The target was a DUF1311 domain-containing protein from Luteibacter anthropi.

Target sequence: MWCKSISAVLLFTTILNSSVALAKQSSADRPAEIGLRLSYQECINASGGVNPAMRDCMSVEFAFQDERLNAVYKKLMGTLVAEEKQLLRNEERSWIRHKDAACSAGDEPGQTDEVTAYDCVVIETARRAQELEHRIGK

Starting minibinder sequence: MSTAERIELLSELDRLLERAEADPTPENKAAVARSRERLERARAEHGLEDDFPGRLRYDIEQVLSA

Co-folded model of the target and the binder:
Amino acid sequence: MWCKSISAVLLFTTILNSSVALAKQSSADRPAEIGLRLSYQECINASGGVNPAMRDCMSVEFAFQDERLNAVYKKLMGTLVAEEKQLLRNEERSWIRHKDAACSAGDEPGQTDEVTAYDCVVIETARRAQELEHRIGK
Amino acid sequence: MSTAERIELLSELDRLLERAEADPTPENKAAVARSRERLERARAEHGLEDDFPGRLRYDIEQVLSA
């Protein structure tokens, strides 16, 4: 099981100055660049590829990422003037519809399709949270 | 529910939210509350893991609690 987050596969995070070159990449390590927690990857790994167990992992991580995205959205709203608030509302409602369409499991999904779609949702939510967090720093 | 049906429900809610945000009458707020309820029922039928999107929930709360 894995995600199609091609650009989310970032590696180095902190220790590059320590002159320790981590064995990287083909290991599923850098979802951390968009803020996916290590416990998510550990949970998926421990699931042994069993669809219900993977779905449970995804549910837990989704709750975290959704709350993260919620928190930054509320923070942005608190800093914006009326016109900017309306733009952000429209932007996020459009993003919600886009995410639902893009991460669809299809018309007659099996368990694997549903799990793949849910992983897509987790990834997109984390990526969006990061995007909005970067706007706070502007 | 199907992806198309979910998209339609979300589009309806978005229109009602925009209206209630612009004109927060009790009638417009009630329409938002009914649309949210419809989405929540549709979501519950799936036993879904993905939740009602939190930003949408925030916007709804701002309208209804104002």

All structures and effects on binding described here came from computational prediction, not from laboratory measurement.

## Trial 1: D59F

D59F was predicted to be harmful. Binder Asp59, on helix 3, had hydrogen-bonded to target Tyr73, rested against Arg89 and formed a salt bridge with Arg93. With phenylalanine there, the binder could not be placed reliably. The ring has neither a charge nor a hydrogen-bond acceptor, which probably suited this arginine-rich patch poorly. The starting design remained the parent.

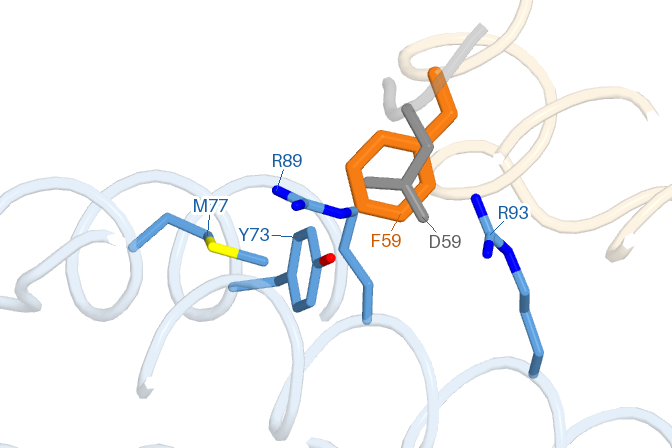
D59F, with the old side chain in gray, the new one in orange, and target Tyr73, Met77, Arg89 and Arg93 in blue. Throughout, dashed lines are the polar contacts of just the one model drawn; the text counts only contacts that most of the models share.

## Trial 2: E18P + D59E

E18P + D59E was also predicted to be harmful, and was dropped. Binder Glu18 had only grazed target Arg93, whereas Asp59 had been salt-bridged to it. The variant gave no trustworthy complex. Proline could have disrupted helix 1, and the longer acid could have fitted less well, but their effects were not separable.

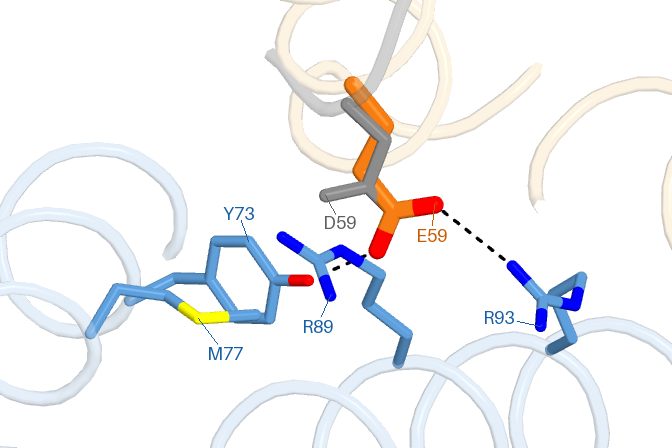
D59E beside target Tyr73, Met77, Arg89 and Arg93.

## Trial 3: E18N + G54S

E18N + G54S was predicted to be very helpful. Where binder Glu18 had made little contact, Asn18 hydrogen-bonded to target Asn90 and Arg93. At the start of helix 3, Gly54 had used its backbone to bond to target Asp66 and Asn70, while Ser54 offered Asp66 a side-chain hydrogen bond.

Helix 1 also gained contacts, with binder Thr3 bonding to target Asp107 and Ile7 meeting Arg97, although helix 3 lost touch with target Trp95 and Met77. Small polar side chains plausibly suited both sites, but neither edit could be credited alone. Both were carried into the new parent.

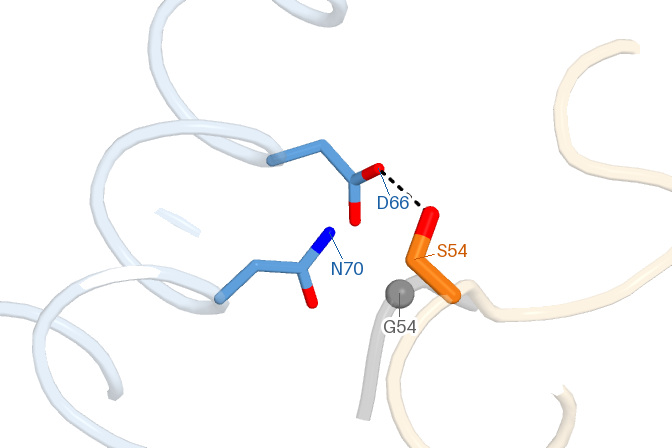
G54S with target Asp66 and Asn70.

## Trial 4: I7W + D59E

The prediction for I7W + D59E was strongly harmful. Binder Ile7 had nestled against target Arg97, Asp100 and Ala101, and Asp59 had bonded to Tyr73 and Arg93. No dependable binding mode emerged after the edits. Tryptophan may have been too large for the isoleucine's place, though D59E could have contributed. The parent was retained.

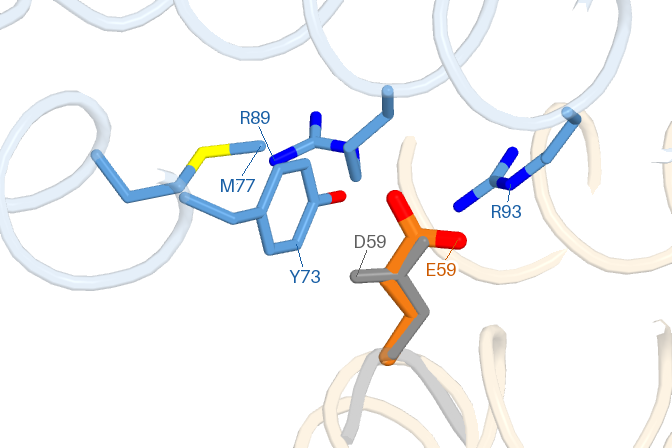
D59E near target Tyr73, Met77, Arg89 and Arg93, with the variant superimposed on the parent's pose.

## Trial 5: L17I

L17I was predicted to be very harmful and was not kept. Binder residue 17 lay against target Arg93 as either leucine or isoleucine, so the local contact did not explain the result. Farther along helix 1, binder Thr3 lost its bonds to target Asp107 and Ile7 left Arg97. Isoleucine branches closer to the backbone, which may have altered how the helix sat.

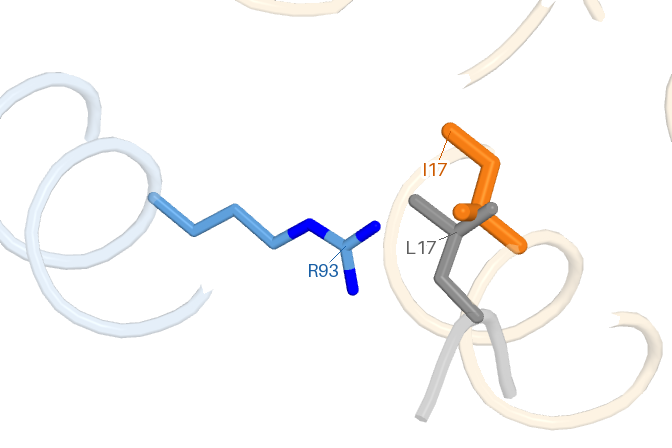
L17I next to target Arg93.

## Trial 6: L56R

A strongly harmful effect was predicted for L56R. Binder Leu56 had made a hydrophobic contact with target Ile96, and the arginine variant had no reliable placement. A long, positive side chain was probably a poor match for that isoleucine and for nearby target Arg93. The parent kept its leucine.

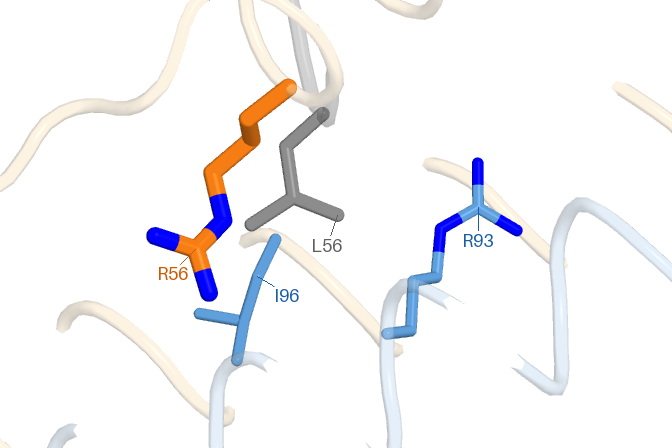
L56R with target Arg93 and Ile96.

## Trial 7: N18H

N18H was predicted to be highly harmful, so Asn18 stayed. Binder His18 preserved the hydrogen bonds to target Asn90 and Arg93 and added contact with the latter. However, the binder shifted, and its Thr3 lost target Ser104 and Asp107. Binder Arg57 gained a salt bridge to target Glu67, evidently without compensating. Making room for the ring may have cost helix 1 its distant contacts.

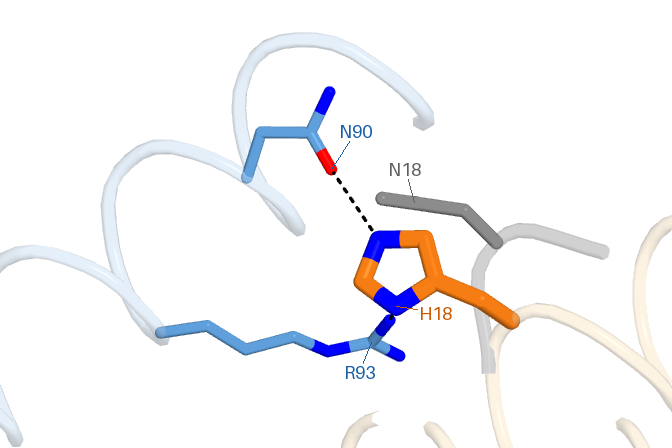
N18H alongside target Asn90 and Arg93.

## Trial 8: L56F

L56F, too, was predicted to be very harmful and was discarded. Binder residue 56 left target Ile96 and settled against Arg89 and Glu92 as the pose moved. Binder Thr3 lost contacts with target Ser104 and Asp107, while binder Arg6 paired with target Asp100 but approached the like-charged Lys99. The ring seemed too bulky for the leucine's position.

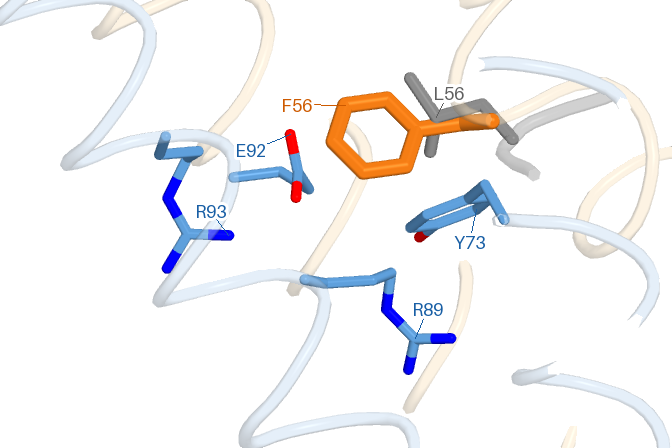
L56F with target Tyr73, Arg89, Glu92 and Arg93, the old binder overlaid on the new pose.

## Trial 9: N18L + D50Y

Together, N18L + D50Y were predicted to be strongly harmful. Binder Leu18 could not reproduce the asparagine's hydrogen bonds to target Asn90 and Arg93 and found no stable partner. In the binder's loop, Asp50 had only brushed target Phe62, whereas Tyr50 lay against Tyr118 and Val121. Binder Thr3 again lost target Asp107. The new hydrophobic contact may have been outweighed by the missing polar ones, but it was not tried alone. Neither edit was kept.

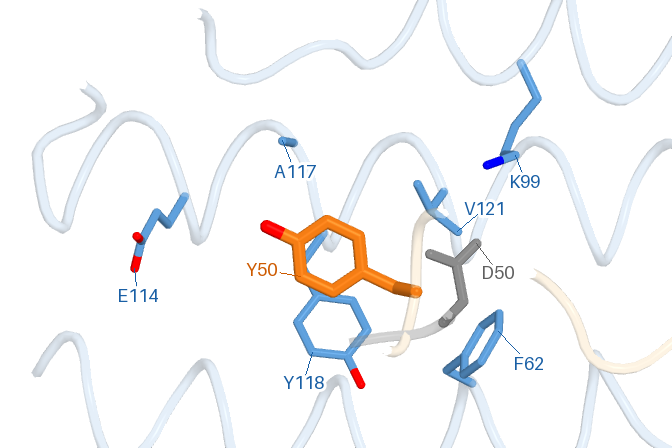
D50Y among target Phe62, Lys99, Glu114, Ala117, Tyr118 and Val121.

## Trial 10: Y58W

Y58W was predicted to be helpful. Binder Tyr58 had rested on target Tyr73 and Lys74, and Trp58 kept both while extending to Met77. The broader indole ring probably covered this patch of aromatic and aliphatic surface more fully. Binder Glu21 gained a hydrogen bond to target Gln86, while the side-chain bonds from binder Thr3 to target Asp107 and from Ser54 to Asp66 disappeared. This variant became the parent.

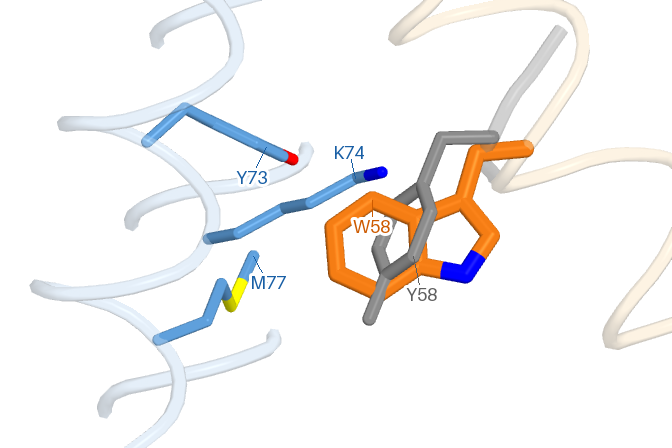
Y58W against target Tyr73, Lys74 and Met77.

## Trial 11: R55K

R55K was predicted to be very harmful and was set aside. Binder Arg55 had formed salt bridges with target Asp66 and Glu92, hydrogen-bonded to Asn70 and lain against Leu69 and Tyr73. Lys55 still touched Tyr73 and Glu92 but made none of those polar bonds. Keeping the positive charge was not sufficient, perhaps because lysine's amine could not bond in the geometry this site required.

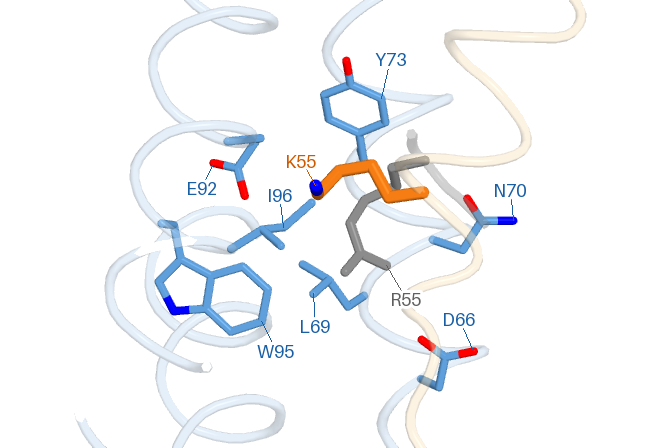
R55K surrounded by target Asp66, Leu69, Asn70, Tyr73, Glu92, Trp95 and Ile96.

## Trial 12: R55E

R55E was likewise predicted to be strongly harmful. Binder Glu55 retained contact with target Leu69 and Tyr73, but lost the arginine's polar bonds and put a negative charge beside target Glu92. Repulsion was a likely cost. On helix 1, binder Leu10 also parted from target Ile96 and Arg97, and Ile7 from Arg97. The parent was unchanged.

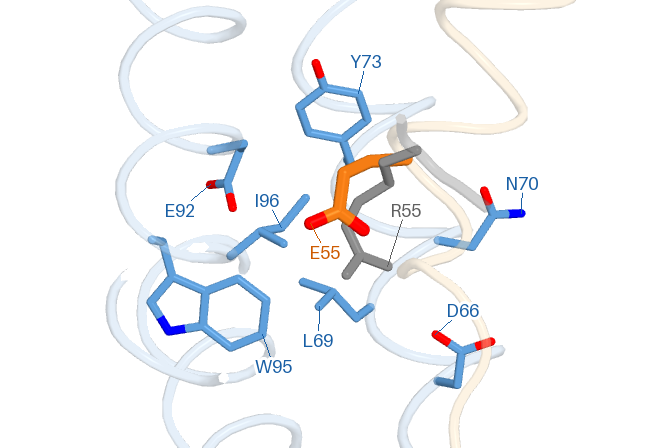
R55E amid target Asp66, Leu69, Asn70, Tyr73, Glu92, Trp95 and Ile96.

## Trial 13: L56F

Tried on the Trp58 parent, L56F was again predicted to be very harmful. Binder Leu56 had only lightly contacted target Arg93 and Ile96. Phe56 met Tyr73 and Arg89 instead, in a displaced pose where binder Thr3 traded target Ser104 for Asp100. Light contact apparently did not mean spare room, and the edit was dropped.

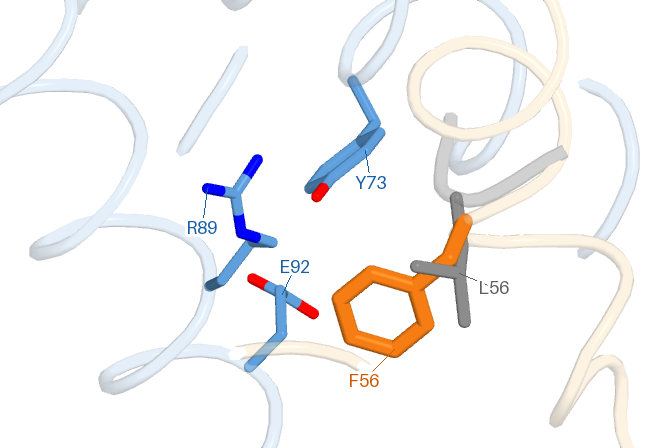
L56F near target Tyr73, Arg89 and Glu92, with the old binder superimposed on the new pose.

## Trial 14: L10A + W58Y

L10A + W58Y was predicted to be highly harmful and was not adopted. Binder Leu10 had lain across target Ile96 and Arg97, where the short Ala10 made no lasting contact. Returning binder residue 58 to tyrosine gave up target Met77. The pose shifted, and binder Thr3 left target Ser104. The reversion undid the edit of trial 10, and the lost leucine contact may have added to the cost.

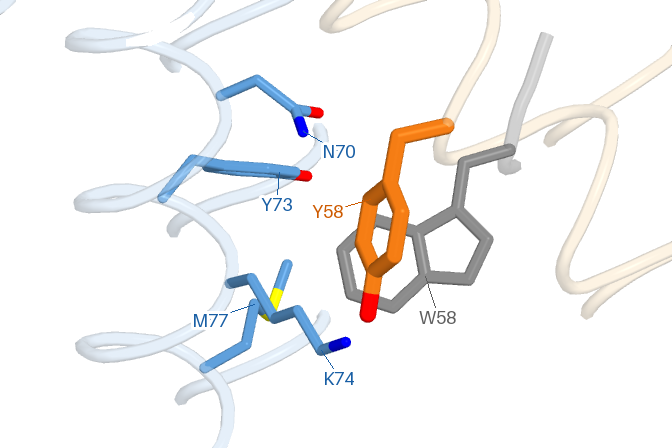
W58Y with target Asn70, Tyr73, Lys74 and Met77.

## Trial 15: D59E

On its own, D59E was predicted to be harmful. Binder Glu59 kept the salt bridge to target Arg93 and the contact with Arg89, and added a hydrogen bond to Tyr73. Elsewhere, salt bridges from binder Asp14 to target Arg93 and from binder Arg55 to target Asp66 were lost. The extra methylene may have disturbed the network around Arg93, which both helices shared. Asp59 was retained.

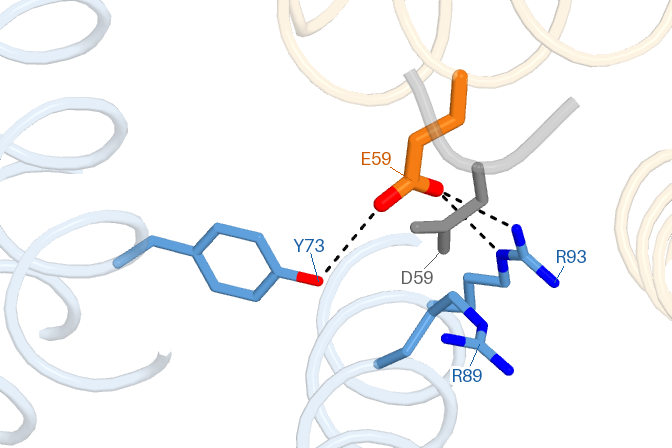
D59E beside target Tyr73, Arg89 and Arg93.

## Trial 16: L10K + L56F

For L10K + L56F, the predicted effect was very harmful. Binder Lys10 exchanged the leucine's contacts with target Ile96 and Arg97 for a salt bridge to Asp100. Phe56 replaced a light contact with extensive ones against target Leu69, Tyr73, Glu92, Trp95 and Ile96. The binder moved, however, bringing its Arg55 close to the like-charged target Arg93 and pulling Thr3 off Ser104. Phe56 seemed to have taken over the site of binder Arg55. Since L56F had already fared badly alone, the lysine's effect was unclear. Both edits were dropped.

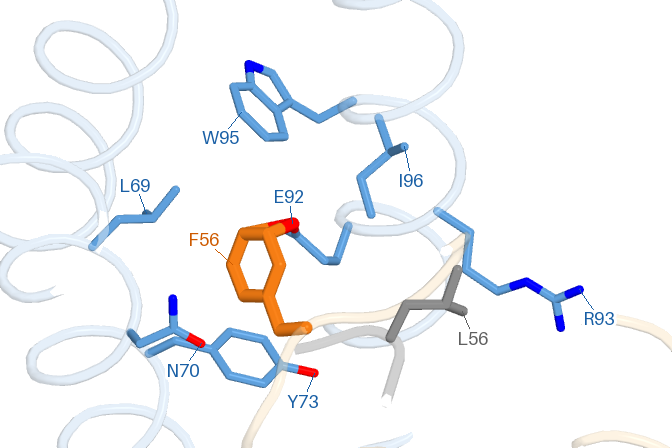
L56F among target Leu69, Asn70, Tyr73, Glu92, Arg93, Trp95 and Ile96.

## Trial 17: T3N + L10T

T3N + L10T was predicted to be strongly harmful, leaving the parent in place. Binder Asn3 touched and hydrogen-bonded to target Ser104 as the threonine had. Binder Thr10 only skimmed target Ile96 and Asp100, losing the leucine's hold on Ile96 and Arg97, and binder Ile7 also left Arg97. The contacts pointed toward position 10, though neither edit was isolated.

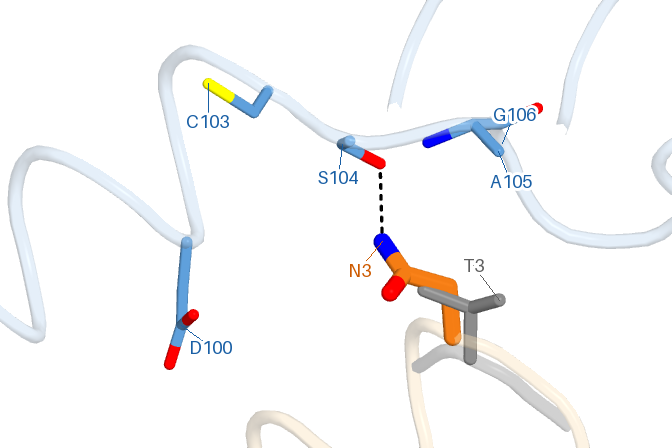
T3N by target Asp100, Cys103, Ser104, Ala105 and Gly106, with the old binder overlaid on the new pose.

## Trial 18: D14E + P53L

D14E + P53L was predicted to be very harmful and was not carried forward. Binder Asp14 had bridged target Arg93 and Arg97, whereas Glu14 kept the Arg93 salt bridge, lost Arg97 and leaned on Arg89. Binder Pro53 had sat against target Ile96, but Leu53 found no consistent contact. The pose changed, and binder Thr3 lost target Ser104. Either the longer acid or a more flexible loop could have been responsible.

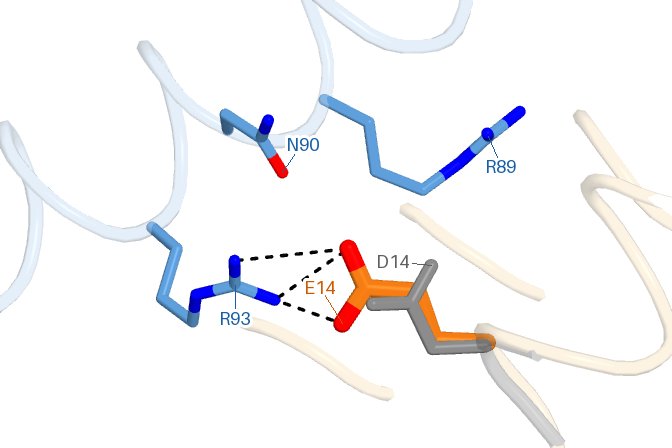
D14E with target Arg89, Asn90 and Arg93, the old binder superimposed on the new pose.

## Trial 19: R55Q

R55Q was predicted to be helpful and was kept. Binder Gln55 gave up the arginine's salt bridges to target Asp66 and Glu92, but hydrogen-bonded to Glu92 and fitted against Leu69, Asn70 and Tyr73. Binder Ser54 now bonded to target Asp66 through both backbone and side chain, and binder Leu10 gained target Asp100. The site seemed to reward fit and hydrogen bonding more than charge: the neutral amide supplied a bond that lysine had not, without glutamate's repulsion.

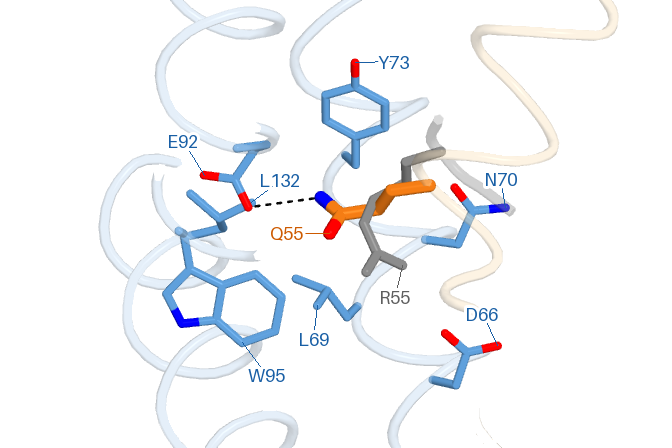
R55Q within target Asp66, Leu69, Asn70, Tyr73, Glu92, Trp95 and Leu132.

## The resulting design

The best design overall carried E18N + G54S + R55Q + Y58W. It was predicted to be a large improvement on the start, with a confidently modelled interface.

Final sequence: MSTAERIELLSELDRLLNRAEADPTPENKAAVARSRERLERARAEHGLEDDFPSQLRWDIEQVLSA

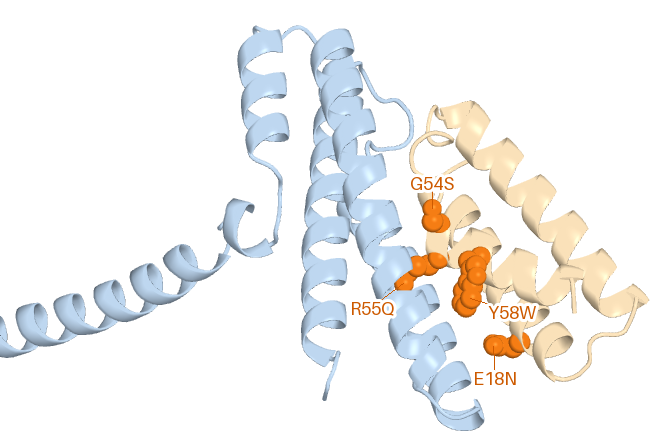
The whole final complex, with the target in pale blue, the binder in pale orange and side chains that differ from the start as orange spheres.

## What this target wants

The predictions favored a binder that engaged the target with both helices 1 and 3. On helix 1, Thr3 bonded to target Ser104 and Asp107, and the aliphatic Ile7 and Leu10 covered the stretch from target Ile96 to Ala101. Acidic Asp14 and Glu21 paired with the target's arginines at 89, 93 and 97, while Leu17 and the small amide of Asn18 met target Arg93.

In the binder's loop, Pro53 rested on target Ile96. On helix 3, the favored set was a serine at 54 for target Asp66, a neutral glutamine at 55 for target Glu92 and Tyr73, leucine at 56, a broad aromatic at 58 reaching target Met77, and a short acid at 59 for target Arg93.

The predictions disfavored arginine or phenylalanine at binder position 56, lysine or glutamate at 55, phenylalanine or glutamate at 59, isoleucine at 17 and histidine at 18. Replacing Leu10 also fared poorly, though always alongside another edit. New local contacts often came with a worse predicted outcome when the start of helix 1 lost its hold on the target.